# Tuning a minibinder against a Pseudomonas AraC/XylS-type protein

Our target was an HTH araC/xylS-type domain-containing protein from the Pseudomonas aeruginosa group.

Target sequence: MARFHSLFLAETGQTPMDYARSRRLHQAHELLLESSLAVGEIAARVGYASQSAFTAALVREFGVTPRQLRRESRDKTG

Starting binder: SNADDEVESPWQKDFVKPLLKLLKNPGGAEAIEEFLQMLREALENVDAEPDEPDDDEDESSAAAAERLDQLKPLIKILKKVLKLSQ

Folding the sequences together gives this model.
Amino acid sequence: MARFHSLFLAETGQTPMDYARSRRLHQAHELLLESSLAVGEIAARVGYASQSAFTAALVREFGVTPRQLRRESRDKTG
Amino acid sequence: SNADDEVESPWQKDFVKPLLKLLKNPGGAEAIEEFLQMLREALENVDAEPDEPDDDEDESSAAAAERLDQLKPLIKILKKVLKLSQ
């Protein structure tokens, strides 16, 4: 559907799929850094049914796995 | 204890805002309905077993799983927005 994509792109600067993915992953990144929630619970909260798909998406977006991000953050703050 | 967290997640709220703006434009609700129909059809195709499971299936399966994860929440959001438009 090019018309919805065009309207959404004009409003947000991104396609609907890219916008949703970016928002989900940024929320997940914040949860990983600022909470004690399990990685699987974070994946479910941001709408991933598969933890493996969530992990792959996070690595693509931020360059680290959820576990790596948490371990590095805890070590640096601790 | 936060009721706002139970209603919608922050990423879903960020997606709703541009949709509400589109609803204010002529033809906006129609465009959202057409996109919703497209997503429902895409979801049906992902649920169906592939007719030809080839070597490309590995990439196709991973892409399909990621699309499924995106499609279901988007469908829910679009339905809520259209319901609010009355």
């Amino acid at each position: 559907m090019a018309r919805f994509h065009s309207l959404f792109l004009a409003e947000t600067g991104q396609t609907p799929m890219d916008y949703a993915r970016s928002r989900r992953l940024h929320q997940a990144h914040e949860l990983l850094l600022e909470s004690s929630l399990a990685v699987g619970e974070i994946a479910a909260r941001v709408g991933y049914a598969s933890q493996s798909a969530f992990t792959a998406a996070l690595v693509r977006e931020f360059g680290v796995t959820p576990r790596q991000l948490r371990r590095e953050s805890r070590d640096k703050t601790g | 204890s936060n009721a706002d967290d139970e209603v919608e997640s922050p990423w879903q709220k960020d997606f709703v805002k541009p949709l509400l703006k589109l609803l204010k434009n002529p033809g906006g609700a129609e465009a959202i309905e057409e996109f919703l129909q497209m997503l429902r059809e895409a979801l049906e195709n992902v649920d169906a077993e592939p007719d030809e499971p080839d070597d490309d299936e590995d990439e196709s399966s991973a892409a399909a799983a990621e699309r499924l994860d995106q499609l279901k929440p988007l469908i829910k959001i679009l339905k809520k927005v259209l319901k609010l438009s009355q």

Every structure and outcome here was computed, and none was measured.

## Around the target's Gly47–Ser50 loop

The first variant, p.Leu23Val/p.Glu34Asp/p.Gln70Leu, left predicted affinity about the same. The binder's Gln70 had rested against target Met17, and leucine also reached Ala20 and Arg24. Neither Val23 nor Asp34 held a lasting contact with the target. More contact brought no clear benefit, so the starting binder remained our working design.

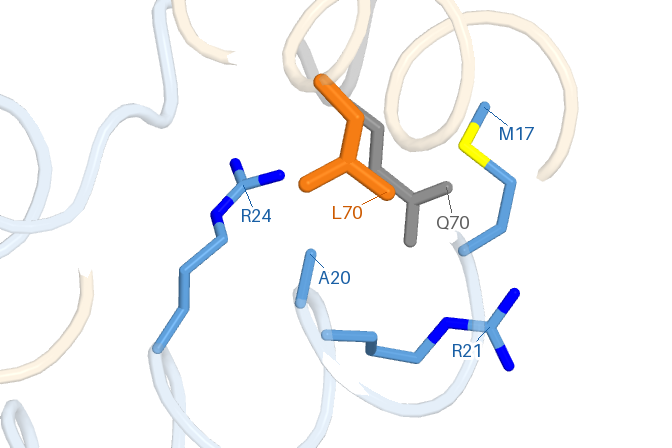
Here is p.Gln70Leu, with the old side chain gray, the new one orange, and target residues including Met17, Ala20 and Arg24 blue. These views use one predicted model apiece and draw its polar contacts as dashes; the text follows the consensus of the predictions, so the two can differ.

With p.Ser9Gln/p.Ala31Pro/p.Asp69Glu, predicted binding was weaker. Binder Gln9 gained a hydrogen bond to target Gln27, and Pro31 touched more of the target, but Glu69 gave up target Arg24 and Tyr48. That loss may have mattered, as may placing proline, which lacks a backbone amide hydrogen, in a helix.

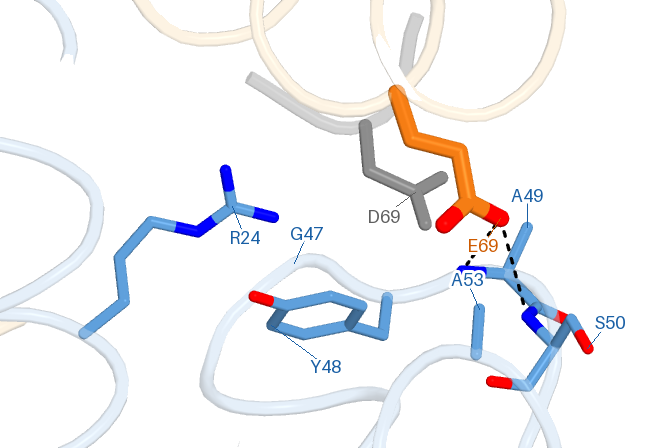
The change p.Asp69Glu is shown beside target Arg24, Tyr48 and Ala49.

The variant p.Pro10Gln/p.Lys21Arg/p.Asp69Asn was predicted to bind far better, and became the working design. Binder Gln10 added a backbone hydrogen bond to target Gln27, while binder Arg21 preserved the salt bridge to target Glu11. Asn69 bonded to the backbone of target Gly47, plausibly because its amide can donate a hydrogen bond where aspartate's carboxylate cannot. Nearby, the binder's unchanged Glu66 gained bonds to the backbone of target Ala49 and Ser50. A better fit to this loop was a reasonable explanation, though no single change could take the credit.

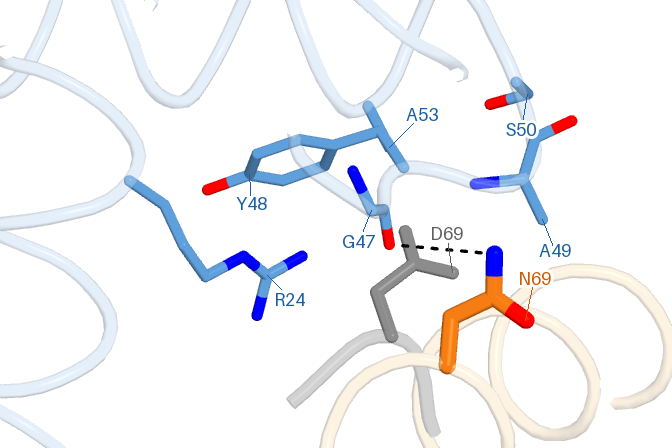
Here we see p.Asp69Asn with target Gly47, Tyr48, Ala49 and Ser50.

## The Phe4 patch and the loop's backbone

Predicted affinity was far lower for p.Leu22Lys/p.Phe35Arg/p.Glu66Asn. The binder could not be placed reliably, so we had only the old contacts to reason from. Its Leu22 and Phe35 had both covered target Phe4, and Glu66 had held the target's loop. Putting charges on a hydrophobic patch was probably costly, and shortening residue 66 may have added to the cost.

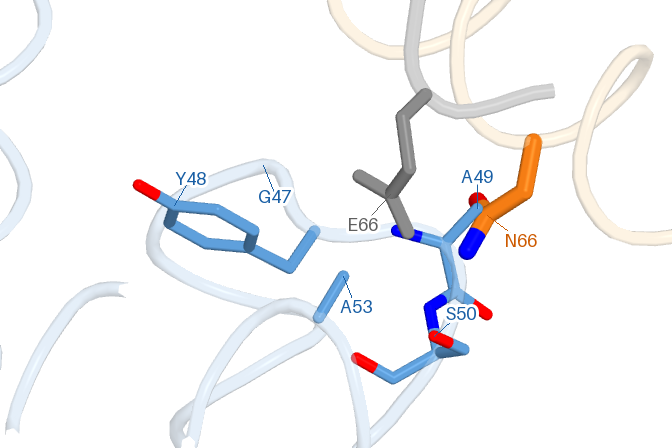
The change p.Glu66Asn is overlaid on the earlier pose, near target Tyr48, Ala49 and Ser50.

Next came p.Leu19Asn/p.Phe35Gln/p.Asn69Lys, with much weaker predicted binding and no dependable arrangement of the complex. Binder Leu19 had lain against target Phe4 and Phe8, and Phe35 against target Phe4, His5 and Pro16. Polar amides were presumably poor substitutes there, although the Asn69 bond to target Gly47 was also at stake.

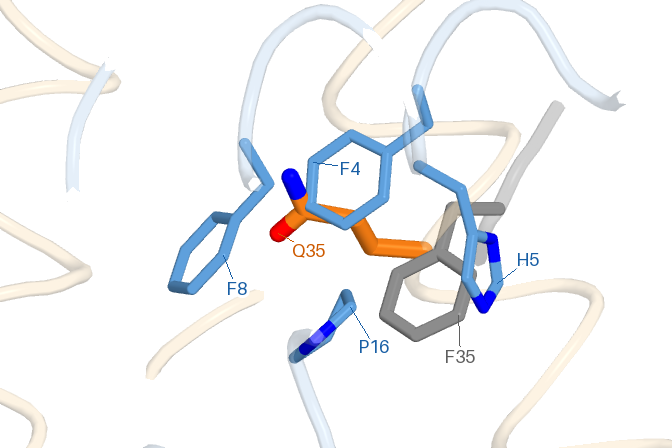
Target Phe4, His5, Phe8 and Pro16 surround p.Phe35Gln, superimposed on the earlier pose.

For p.Ser9Thr/p.Ala65Val/p.Glu66Asp, predicted affinity was much lower. Binder Asp66 kept the bond to target Ala49 but lost Ser50 and Ala53, suggesting that the same charge on a shorter arm could not reach as far. Thr9 also lacked serine's bond to the backbone of target Arg45. Closer contact between Val65 and target Ala49 did not rescue the variant.

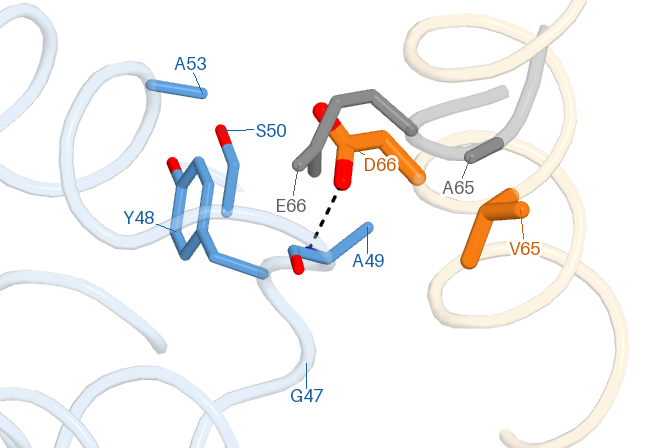
Both p.Glu66Asp and p.Ala65Val appear with target Tyr48, Ala49, Ser50 and Ala53.

## Along the target's helices, from Arg3 to Gln27

The combination p.Pro26Val/p.Ala31Ile/p.Phe35His was predicted to bind far worse, and its position on the target was uncertain. The binder's small Ala31 had sat against target Arg3 and Phe4, while Pro26 had no regular partner. Isoleucine may have crowded that spot, or the more polar His35 may have suited target Phe4 less well.

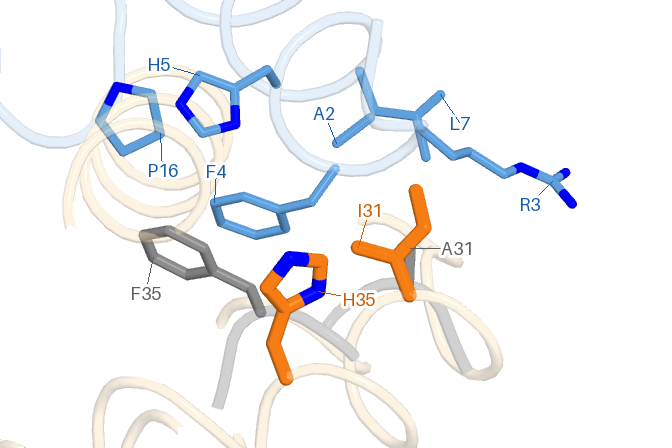
Laid onto the earlier pose, p.Phe35His and p.Ala31Ile appear near target Arg3, Phe4, His5 and Pro16.

With p.Trp11Asn/p.Ala31Trp/p.Ile32Val, predicted binding was far weaker, and no trustworthy placement emerged. Binder Trp11 had spread across target Arg23, Arg24 and Val46, a surface asparagine could hardly cover. The other changes altered the size of side chains touching target Phe4, so either region could have been responsible.

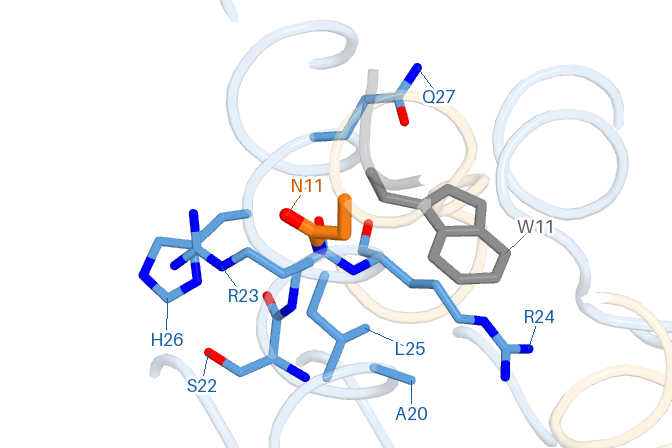
This overlay on the earlier pose shows p.Trp11Asn with target Ala20, Arg23, Arg24 and Gln27.

The changes p.Arg21Asn/p.Ala31Glu/p.Asn69Ser gave much lower predicted affinity. The new contacts could not be established, but neutral Asn21 could not have kept the salt bridge to target Glu11. Glu31 would also have brought charge beside target Phe4, and Ser69 may have been too short to reach target Gly47.

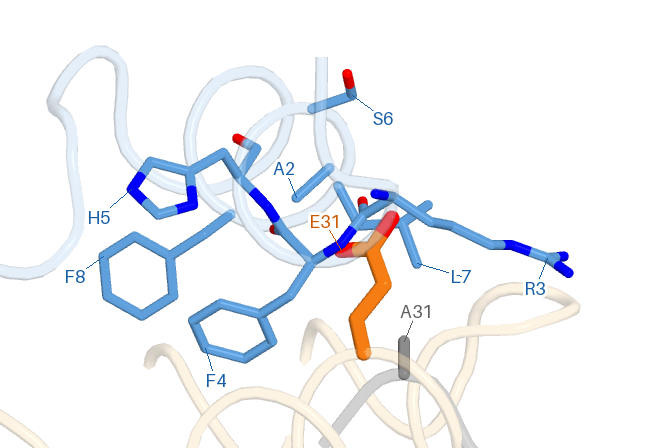
Here p.Ala31Glu is set onto the earlier pose beside target Arg3, Phe4 and Leu7.

Predicted binding was much weaker for p.Trp11Ser/p.Arg21His/p.Pro26Glu, which found no convincing orientation. Serine removed the broad ring that had covered target Arg23 and Arg24, and histidine, usually neutral, was an unlikely salt-bridge partner for target Glu11. Either loss might have explained the result.

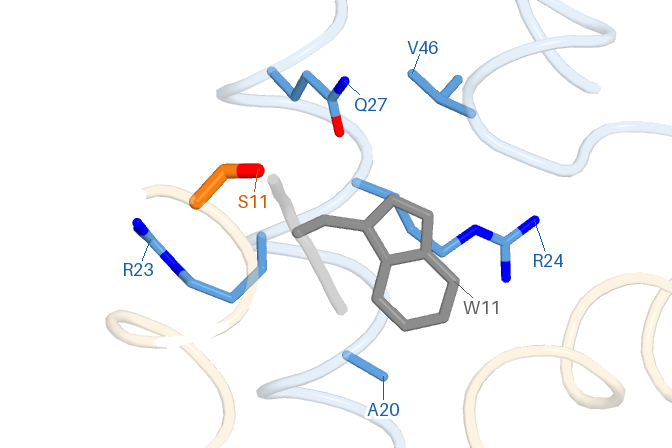
Target Arg23, Arg24, Gln27 and Val46 frame p.Trp11Ser, placed on the earlier pose.

The variant p.Arg21Glu/p.Leu22Ile/p.Ala31Asn was predicted to bind much worse, with its geometry left unresolved. Binder Glu21 would probably have repelled target Glu11. Isoleucine also reshaped a side chain that had fitted among target Phe4, Leu7 and Phe8, while Asn31 added polarity beside that patch.

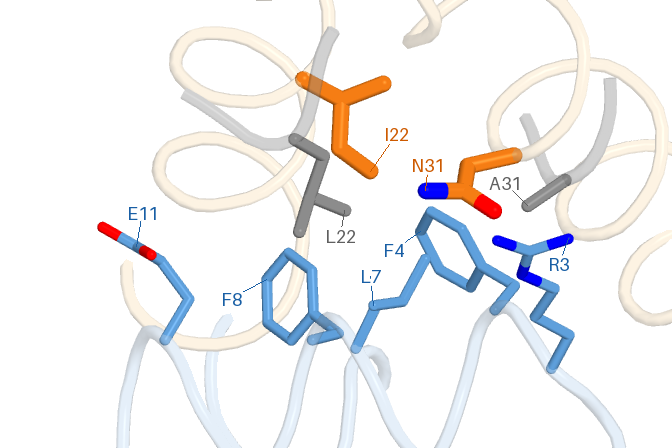
We see p.Leu22Ile and p.Ala31Asn overlaid on the earlier pose, with target Arg3, Phe4, Leu7 and Phe8.

For p.Gln10Asp/p.Leu22Ala/p.Arg67Ser, predicted affinity was far lower, and the modelled complex was unreliable. Alanine's methyl group probably could not fill the space that binder Leu22 had occupied. Gln10 had engaged target Gln27, so its replacement may have contributed, whereas Arg67 had made no persistent contact with the target.

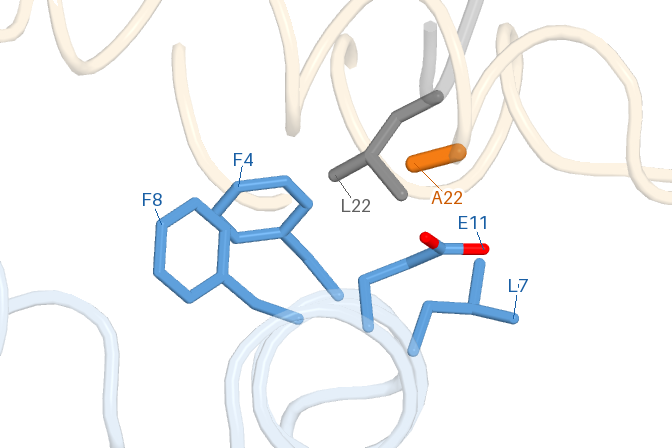
The change p.Leu22Ala is drawn with target Phe4, Leu7, Phe8 and Glu11.

With p.Pro18Val/p.Asn25His/p.Ala63Arg, predicted binding was stronger, and this became the working design. Binder Asn25 had only grazed target Leu7; histidine settled against it and hydrogen-bonded to target Glu11. Val18 kept proline's target partners, Phe8, Thr12 and Tyr19, while restoring a backbone amide hydrogen within a helix. Binder Arg63 stayed clear of the interface. The changes at 25 or 18 may have outweighed two losses elsewhere: the bond from Asp14 to target Tyr19, and the contact of Leu19 with target Phe8.

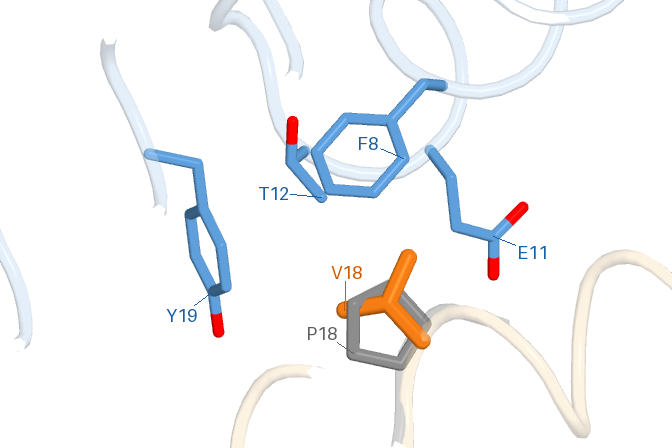
Here is p.Pro18Val among target Phe8, Glu11, Thr12 and Tyr19.

## Target Met17 and the neighbouring loop

Against that working design, p.Leu22Ile/p.Asn69Asp/p.Gln70Leu had lower predicted affinity. Binder Ile22 retained its hydrophobic partners but lost target Glu11, and Asp69 merely brushed the loop, without the bond to target Gly47. Leu70 again spanned target Met17, Ala20 and Arg24, which apparently did not compensate.

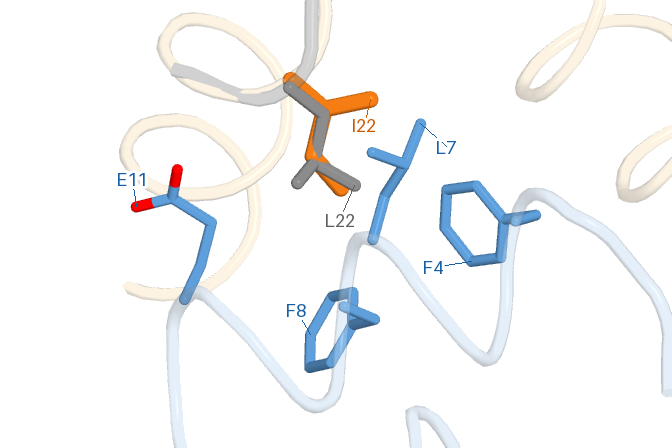
Target Phe4, Leu7, Phe8 and Glu11 are shown around p.Leu22Ile.

The variant p.Pro50Glu/p.Leu68Arg/p.Gln70Leu was predicted to bind worse. Binder Leu70 added contact with target Arg24, while Asn69 lost its contact with target Ala49. Binder positions 50 and 68 had no stable target partners before or after, so the contacts explained little.

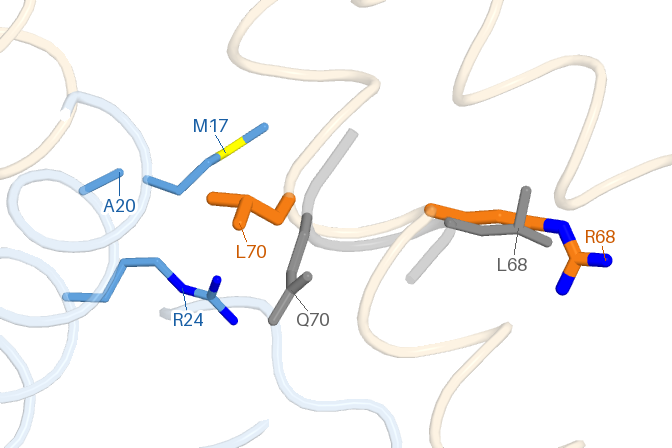
The changes p.Gln70Leu and p.Leu68Arg appear with target Met17, Ala20 and Arg24.

Predicted binding was weaker with p.Met38Trp/p.Asn69Asp/p.Pro73Ala. Binder Asp69 bonded to the backbone of target Ala49 instead of Gly47, and Leu74 lost target Met17. Neither Trp38 nor Ala73 engaged the target consistently. New polar contacts from binder Trp11 and Glu66 were evidently not enough, and the working design stood.

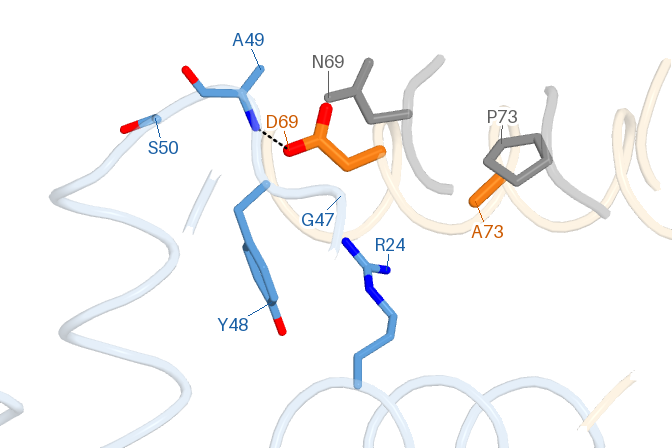
Here are p.Asn69Asp and p.Pro73Ala with target Arg24, Gly47, Tyr48 and Ala49.

## The whole interface

The best design carried p.Pro10Gln/p.Lys21Arg/p.Asp69Asn together with p.Pro18Val/p.Asn25His/p.Ala63Arg. It was predicted to bind far better than the start, with a confidently modelled interface.

Final sequence: SNADDEVESQWQKDFVKVLLRLLKHPGGAEAIEEFLQMLREALENVDAEPDEPDDDEDESSARAAERLNQLKPLIKILKKVLKLSQ

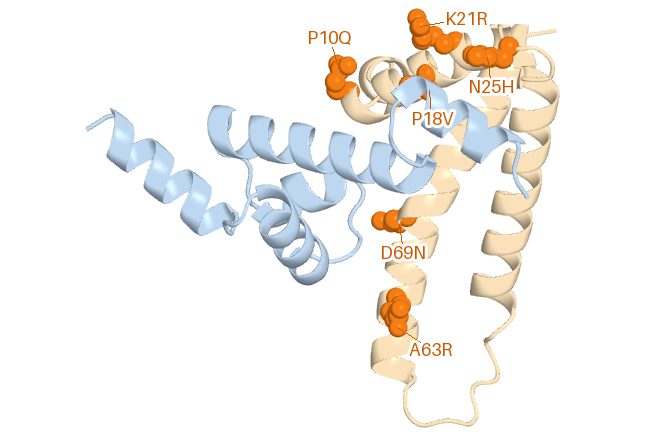
The final complex has the target in pale blue, the binder in pale orange, and side chains that differ from the start as orange spheres.

So what did this target want? The predictions favored hydrophobic cover for target Phe4, Leu7 and Phe8, supplied by binder Phe15, Val18, Leu19, Leu22, Ile32 and Phe35, with a small alanine at 31. They also favored keeping the large Trp11 ring against target Arg23 and Arg24.

Around that core, they favored well-placed polar groups: a positive residue at binder position 21 and histidine at 25 for target Glu11, and glutamine at 10 beside target Gln27. At the target's loop, they preferred glutamate's reach at binder position 66 and asparagine's hydrogen-bond donor at 69.

Because changes always came in groups, each preference remained an inference. With that caution, the predictions argued against putting polar or charged residues in the hydrophobic core, enlarging binder Ala31, shrinking binder Trp11, Leu22 or Glu66, and removing the positive charge facing target Glu11.